# Fitting a minibinder to a DUF465 protein

A tyrosine sits on one of the target's helices, forming an aromatic patch with a phenylalanine and a histidine on an otherwise highly charged surface. Our target is a DUF465 domain-containing protein from Gammaproteobacteria, and we approach it with a helical minibinder of 76 residues.

Here is the target: MSISDHALKVDFPDYKEVIRELRKTDPQFRELSDQYDALDKKIRGLEVRDVPTDDDHFRDMKQERAHLKDRLYHQFSKHS

And here is our starting binder: SLSPEKREFLREVEREFWRLAEERGVAEFVRKHNQYDLIEVYSLKYRKKGLSVKVAAELIAKYLEGLKKRWEAAAQ

Folding the sequences together gives this model.
Amino acid sequence: MSISDHALKVDFPDYKEVIRELRKTDPQFRELSDQYDALDKKIRGLEVRDVPTDDDHFRDMKQERAHLKDRLYHQFSKHS
Amino acid sequence: SLSPEKREFLREVEREFWRLAEERGVAEFVRKHNQYDLIEVYSLKYRKKGLSVKVAAELIAKYLEGLKKRWEAAAQ
Repeated sequence: MSISDHALKVDFPDYKEVIRELRKTDPQFRELSDQYDALDKKIRGLEVRDVPTDDDHFRDMKQERAHLKDRLYHQFSKHS
Repeated sequence: SLSPEKREFLREVEREFWRLAEERGVAEFVRKHNQYDLIEVYSLKYRKKGLSVKVAAELIAKYLEGLKKRWEAAAQ
């Protein structure tokens, strides 16, 4: 089954507390984190329906999720 | 759903990618941080550009190796 949970806390369990604190104290981090979570939820919804595996747009969404993950990592990895 | 040709290309790239990733110490990074999407995304983008399985797998492995190094540096 390739429908996977990409939640930040699943992918970065050692940073759960740092991520939680940054979401409380840094509005820009909160916004970026919310964008990631929303995109992840949308991708997972589409995967459950098996709708657009050949869709360049769907693949672009996955690439954007990866870019947001990279940006988020650079912000929270400094605080552990 | 993927066409049979695209699915076969992806399967071949993934096979070659995982061989390279184990050799280069990137495989655990991919598994630990759920970077599987990048393999699929770039496999199909490189196929669209006409690159071979071997070249696509090599470029993906190099990309992920670079990402791993940048993440290690960011955590210093």

All the structures and binding effects I describe are computed predictions, not laboratory measurements. Each mutant is made from the best design so far, which I call the template. Swapped residues always belong to the binder, and the residues they touch belong to the target.

## Helix 4 and the aromatic patch

We begin on the binder's helix 4, with Leu67 to Lys and Ala74 to Trp. Leu67 only grazes Asp70, and Ala74 rests against the target's His74. Compared with the start, this mutant shows a predicted gain in affinity and becomes the template. Lys67 forms a salt bridge with Asp70, while Trp74 spreads across Asp70, Tyr73 and His74. Charge pairing, broader packing or both could be responsible.

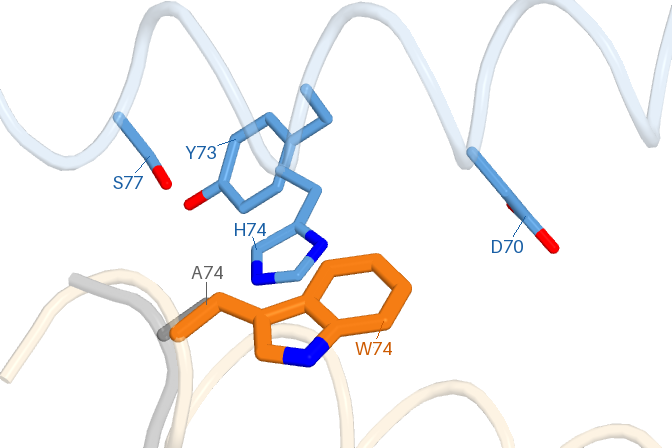
Ala74 to Trp, old side chain gray and new orange, with target Asp70, Tyr73, His74 and Ser77 in blue. Here and below, any dashes link polar atoms that lie close in one sampled model; a bond that most other predictions lack is treated as absent in the text.

## Helix 3 and the loop before it

On helix 3, we try Asp37 to Ile and Leu38 to Phe. Asp37 pairs with Lys62 and Arg65 and hydrogen-bonds to His6, while Leu38 lies against Ala66. Predicted binding deteriorates sharply, and the template stays. No reliable bound arrangement emerges, so lost salt bridges and crowding at Ala66 are only plausible explanations.

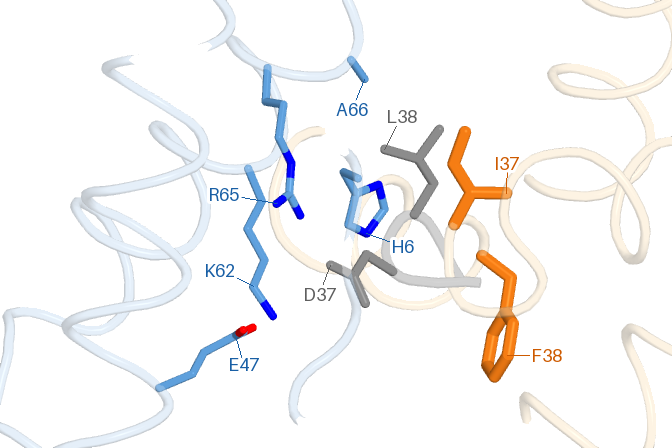
Asp37 to Ile and Leu38 to Phe, overlaid on the template's pose near target Lys62, Arg65 and Ala66.

Next come Asn34 to Ser, in the loop, and Val41 to Tyr, on helix 3. Asn34 touches His6 and hydrogen-bonds to the backbone of Asp5; Val41 meets Lys62. The modelled consequence is a large loss of binding, and the binder cannot be placed with confidence. Serine may be too short, or tyrosine too bulky.

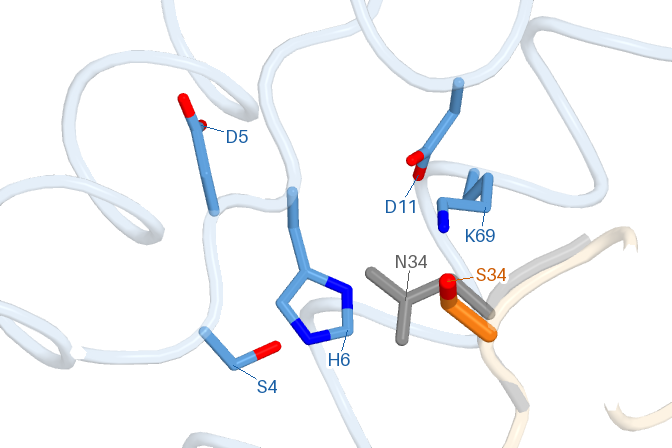
Asn34 to Ser, overlaid on the template's pose near target Asp5, His6 and Asp11.

Those same contacts are in play with Asn34 to Phe and Val41 to Glu. Affinity is estimated to be far lower than the template's, again without a trustworthy pose. Perhaps the loop needs asparagine's polar amide, or position 41 a compact, nonpolar side chain.

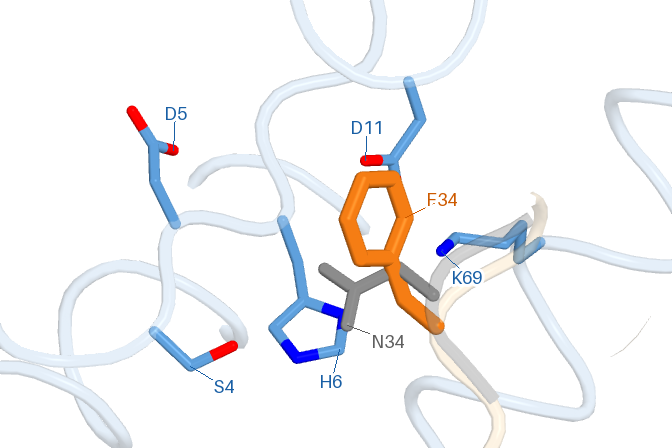
Asn34 to Phe, overlaid on the template's pose near target Asp5, His6 and Asp11.

Now take Asp37 to Glu, with Arg70 to His on helix 4. Asp37 holds Lys62 and Arg65, and the binder's Arg70 brushes the target's Asp70. The mutant ends up binding far worse in the prediction. Glu37 keeps both salt bridges, but His70 finds no stable partner, and the pose shifts, taking binder Trp71 off Phe12 and Lys69. The longer acid may preserve its pairing by displacing the binder.

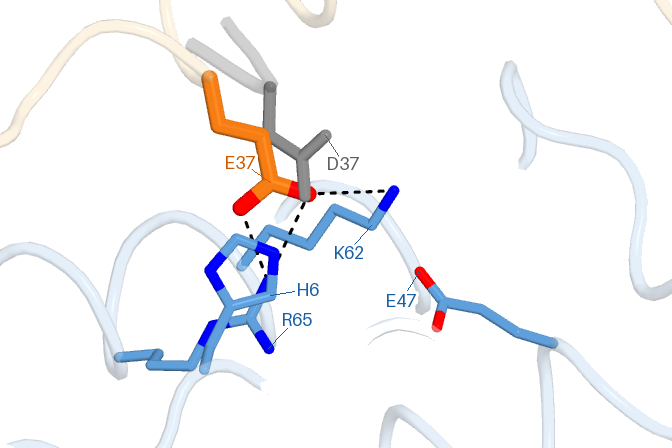
Asp37 to Glu, with target His6, Glu47, Lys62 and Arg65.

## The two ends of the interface

Consider Pro4 to Lys, on helix 1, with Trp74 to Ala. Pro4 has no lasting target contact, whereas Trp74 covers Asp70, Tyr73 and His74. Against the template, we see a predicted loss of affinity. Lys4 engages nothing and Ala74 reaches only His74, so the missing ring is the likelier cause.

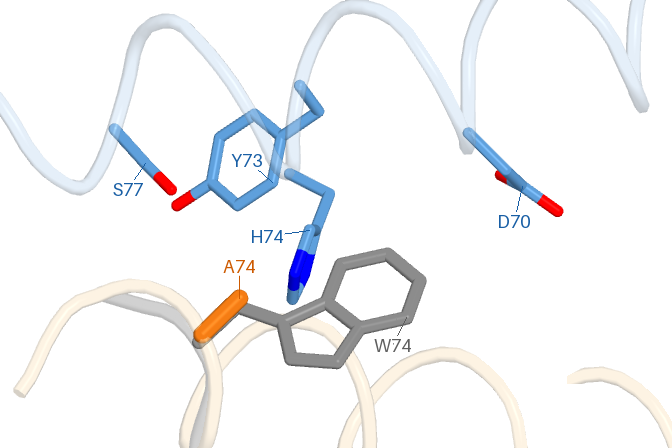
Trp74 to Ala, with target Asp70, Tyr73, His74 and Ser77.

At the far end of helix 3, we swap Lys45 to Leu and Lys48 to Thr. Lys45 hydrogen-bonds to Gln63, and Lys48 pairs with Asp56, close to the like-charged Arg59. Computed binding falls steeply, leaving no dependable pose. Those polar links probably outweigh any repulsion from Arg59.

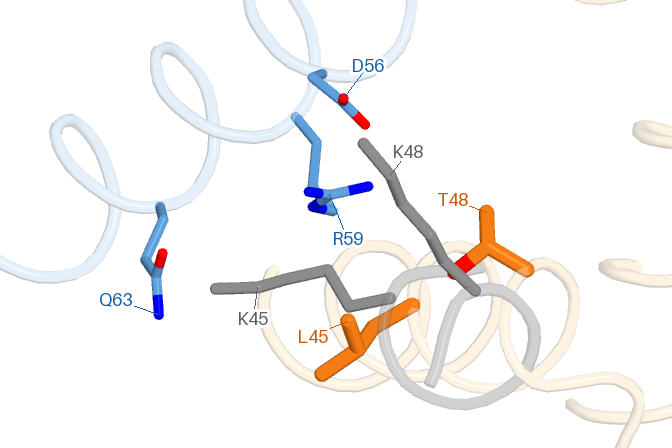
Lys45 to Leu and Lys48 to Thr, with target Asp56, Arg59 and Gln63.

The next mutant combines Leu44 to Phe on helix 3 with Trp71 to Tyr on helix 4. Leu44 leans on Arg59; Trp71 sits among Phe12, Lys69, Asp70 and Tyr73, hydrogen-bonding to Asp70. The predicted result is a gain, and both swaps enter the template. Phe44 lies against Thr53 and Asp54, Tyr71 keeps every partner except Lys69, and binder Trp74 now makes a backbone hydrogen bond to Ser77. Either new ring may help the helices seat.

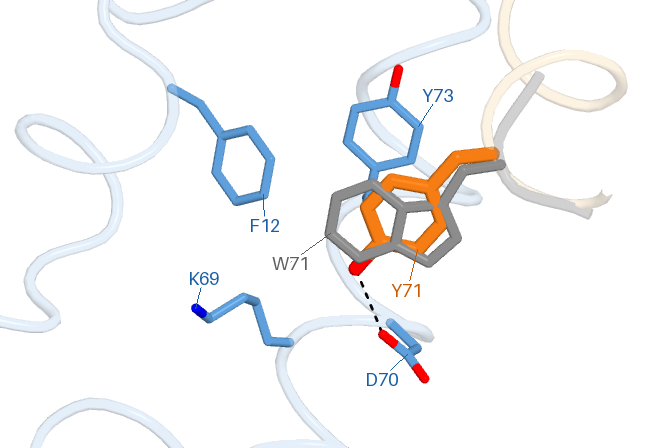
Trp71 to Tyr, with target Phe12, Lys69, Asp70 and Tyr73.

What about Ser1 to Ile with Trp74 to Tyr? Ser1, at the binder's tip, skims Pro52, and Trp74 spans Asp70, Tyr73 and His74. Estimated affinity is lower than the template's. Ile1 merely grazes Asp50, while Tyr74 loses Asp70 and the backbone bond to Ser77. A single ring may cover too little here.

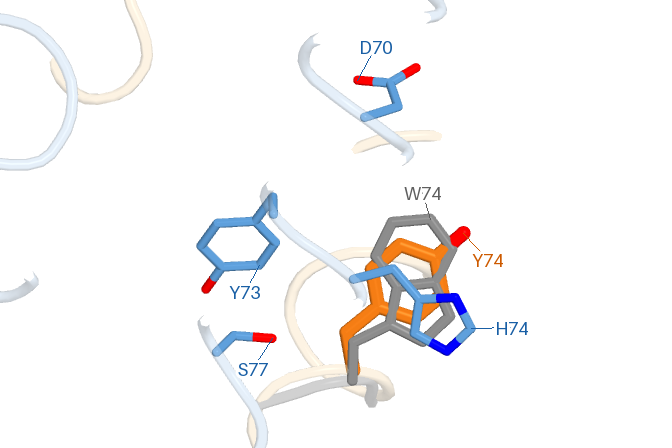
Trp74 to Tyr, with target Asp70, Tyr73, His74 and Ser77.

Then we have Ser1 to Asn and, on helix 3, Glu40 to Arg. Ser1 lightly touches Pro52, as Glu40 does Thr53 and Lys62. This binder is expected to bind worse. Asn1 has no steady partner and Arg40 only brushes Thr53. The contacts explain little, though a positive charge near Lys62 may be unwelcome.

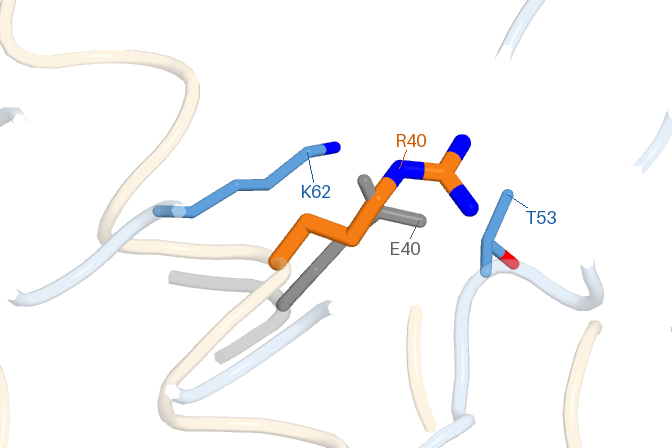
Glu40 to Arg, with target Thr53 and Lys62.

## Around target Phe12 and Tyr73

We turn to His33 to Tyr, on helix 2, and Ser43 to Ala, on helix 3. His33 touches Phe12 and Tyr73 and bonds through its backbone to Lys69; Ser43 has no regular target contact. Predicted binding improves, and this becomes the template. Tyr33 keeps the same partners and Ala43 still has none. Elsewhere, binder Glu40 gains a hydrogen bond to Thr53, and Trp74 loses its bond to Ser77. The contacts give no clear reason, but a larger ring or alanine's preference for helices might help.

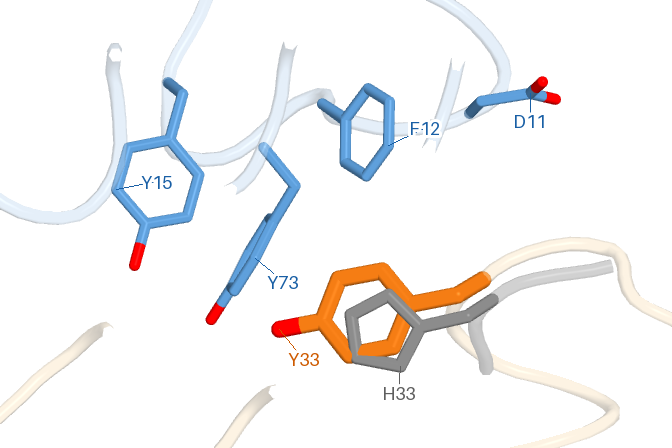
His33 to Tyr, with target Asp11, Phe12, Tyr15 and Tyr73.

From here we try Tyr33 to Phe and Trp74 to Ser, replacing two rings that both touch Tyr73. Relative to the template, computed affinity drops. Phe33 keeps its packing but loses the backbone bond to Lys69. Ser74 hydrogen-bonds to Ser77 while giving up Asp70 and His74, probably a poor trade, though either swap may contribute.

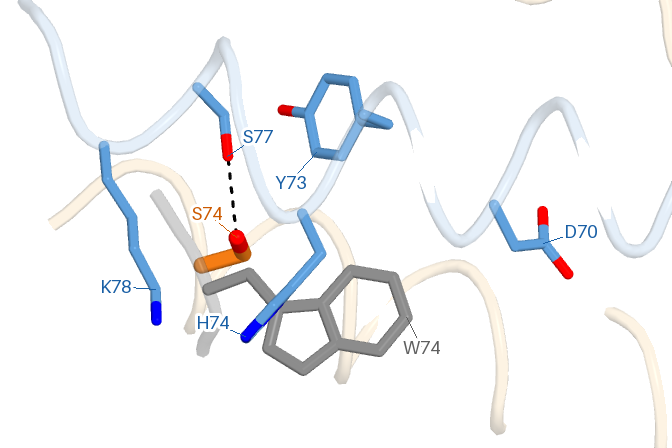
Trp74 to Ser, with target Asp70, Tyr73, His74, Ser77 and Lys78.

Next are Asn34 to Leu and Tyr71 to Phe. In this template, Asn34 hydrogen-bonds to Asp11 and, through its backbone, to Lys69, while Tyr71 hydrogen-bonds to Asp70. Modelled binding deteriorates greatly. Leu34 rests on Val10 and Asp11, and Phe71 keeps its packing, but all those hydrogen bonds vanish, as does the one from binder Tyr33 to Lys69. Nonpolar contact seems unable to replace them.

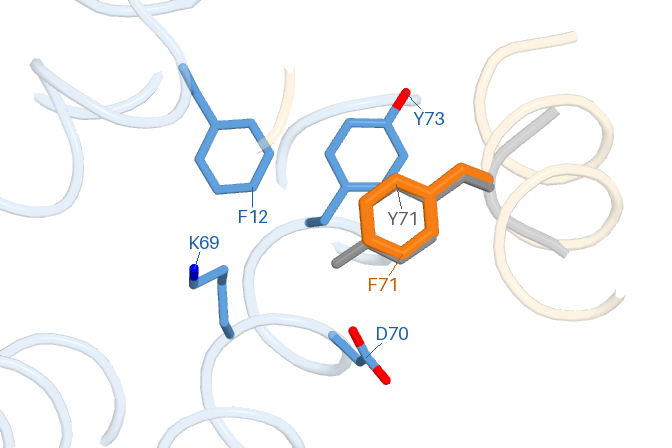
Tyr71 to Phe, with target Phe12, Lys69, Asp70 and Tyr73.

Now we pair Phe44 to Trp with Trp74 to Asn. Phe44 rests on Asp54, and Trp74 lies across Asp70, Tyr73 and His74. The computed consequence is weaker binding. Trp44 hydrogen-bonds to Thr53 and also meets Asp54 and Arg59, while Asn74 touches Tyr73 and hydrogen-bonds to His74 but leaves Asp70. The added contacts at position 44 may not make up for the broad ring lost at 74.

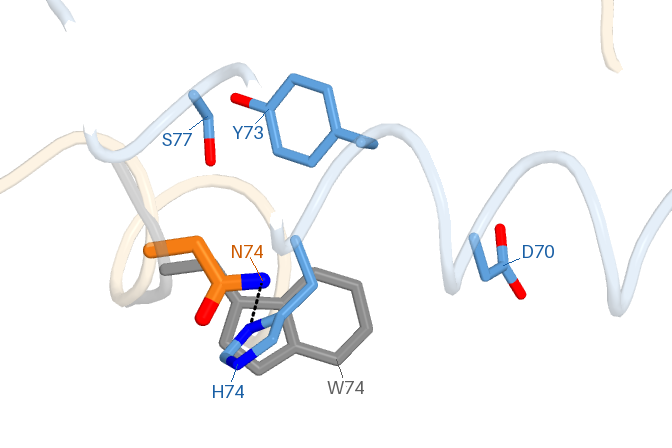
Trp74 to Asn, with target Asp70, Tyr73, His74 and Ser77.

Tyr71 to Phe returns, now with Lys32 to Ala on helix 2. Lys32 just reaches Asp11 and Asp14, and Tyr71 nestles among Phe12, Asp70 and Tyr73. Predicted affinity falls below the template's. Ala32 still grazes Asp11, but Phe71 loses Phe12 and the hydrogen bond to Asp70. Both Phe71 mutants lack that bond, suggesting that the hydroxyl matters.

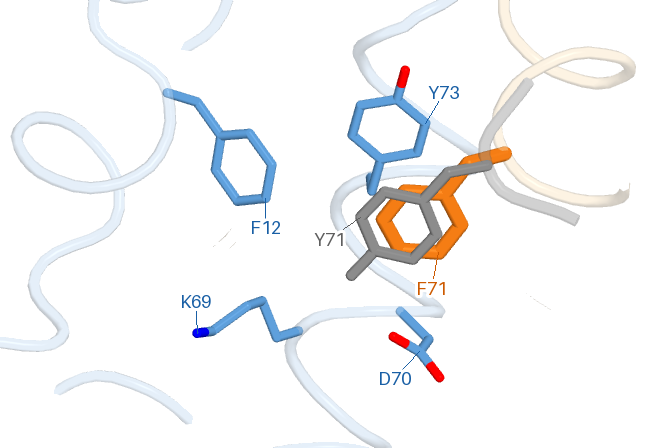
Tyr71 to Phe, with target Phe12, Lys69, Asp70 and Tyr73.

Take Tyr71 to Trp with Ala75 to Tyr, both on helix 4. Tyr71 has the partners we just saw, and Ala75 skims Tyr15, Tyr73 and Ser77. This mutant ends up with poorer predicted binding. Trp71 keeps the bond to Asp70 and adds Lys69, and Tyr75 makes only glancing contacts. Binder Tyr33, however, comes off Tyr73, perhaps crowded by the larger ring at 71.

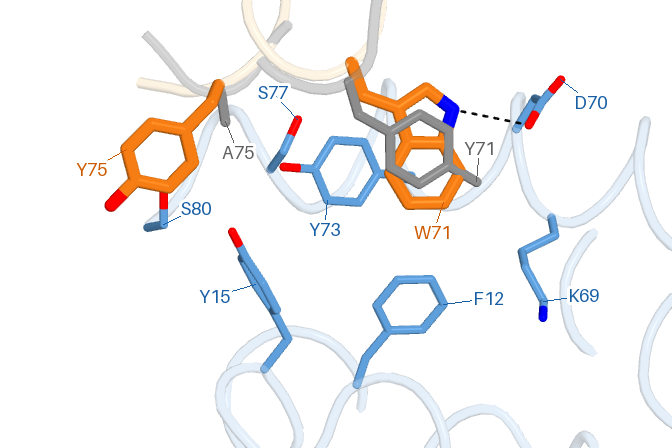
Tyr71 to Trp and Ala75 to Tyr, with target Phe12, Tyr15, Lys69, Asp70, Tyr73 and Ser77.

We also combine Tyr71 to Trp with Trp74 to Ala, replacing two rings that share Asp70 and Tyr73. Compared with the template, the mutant shows a modelled loss of affinity. Trp71 again adds Lys69, binder Tyr33 again leaves Tyr73, and Ala74 touches only His74. Crowding at one position and thin coverage at the other could both contribute.

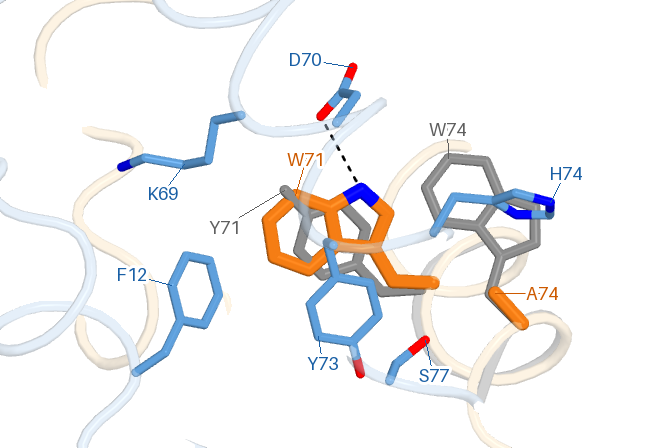
Tyr71 to Trp and Trp74 to Ala, with target Phe12, Lys69, Asp70, Tyr73 and His74.

## The whole interface

Our best design carries His33 to Tyr, Ser43 to Ala, Leu44 to Phe, Leu67 to Lys, Trp71 to Tyr and Ala74 to Trp. It is predicted to bind far better than the start, with a confidently modelled interface.

Here is its sequence: SLSPEKREFLREVEREFWRLAEERGVAEFVRKYNQYDLIEVYAFKYRKKGLSVKVAAELIAKYLEGKKKRYEAWAQ

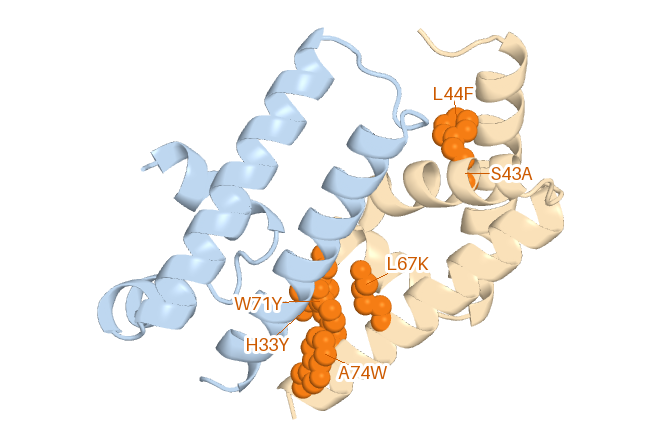
The final complex, target pale blue and binder pale orange, with side chains that differ from the start as orange spheres.

So what does this target want? The swaps come in pairs, so each position's role is an inference. Around target Tyr73, the predictions favor a cluster of binder rings: Tyr33 against Phe12, Tyr71 with its hydrogen bond to Asp70, and a broad Trp74 reaching from Asp70 to His74. Beside them, they favor Lys67 paired with Asp70, and Asn34 bonded to Asp11.

Along helix 3, they favor a short acid at 37 facing target Arg65, compact nonpolar side chains at 38 and 41, Phe44 against Asp54, and lysines at 45 and 48 for Gln63 and Asp56. They disfavor shrinking binder position 74, enlarging 71 or removing its hydroxyl, putting a positive charge at 40, and above all trading the polar anchors at 34, 37, 45 and 48 for side chains that cannot make the same links.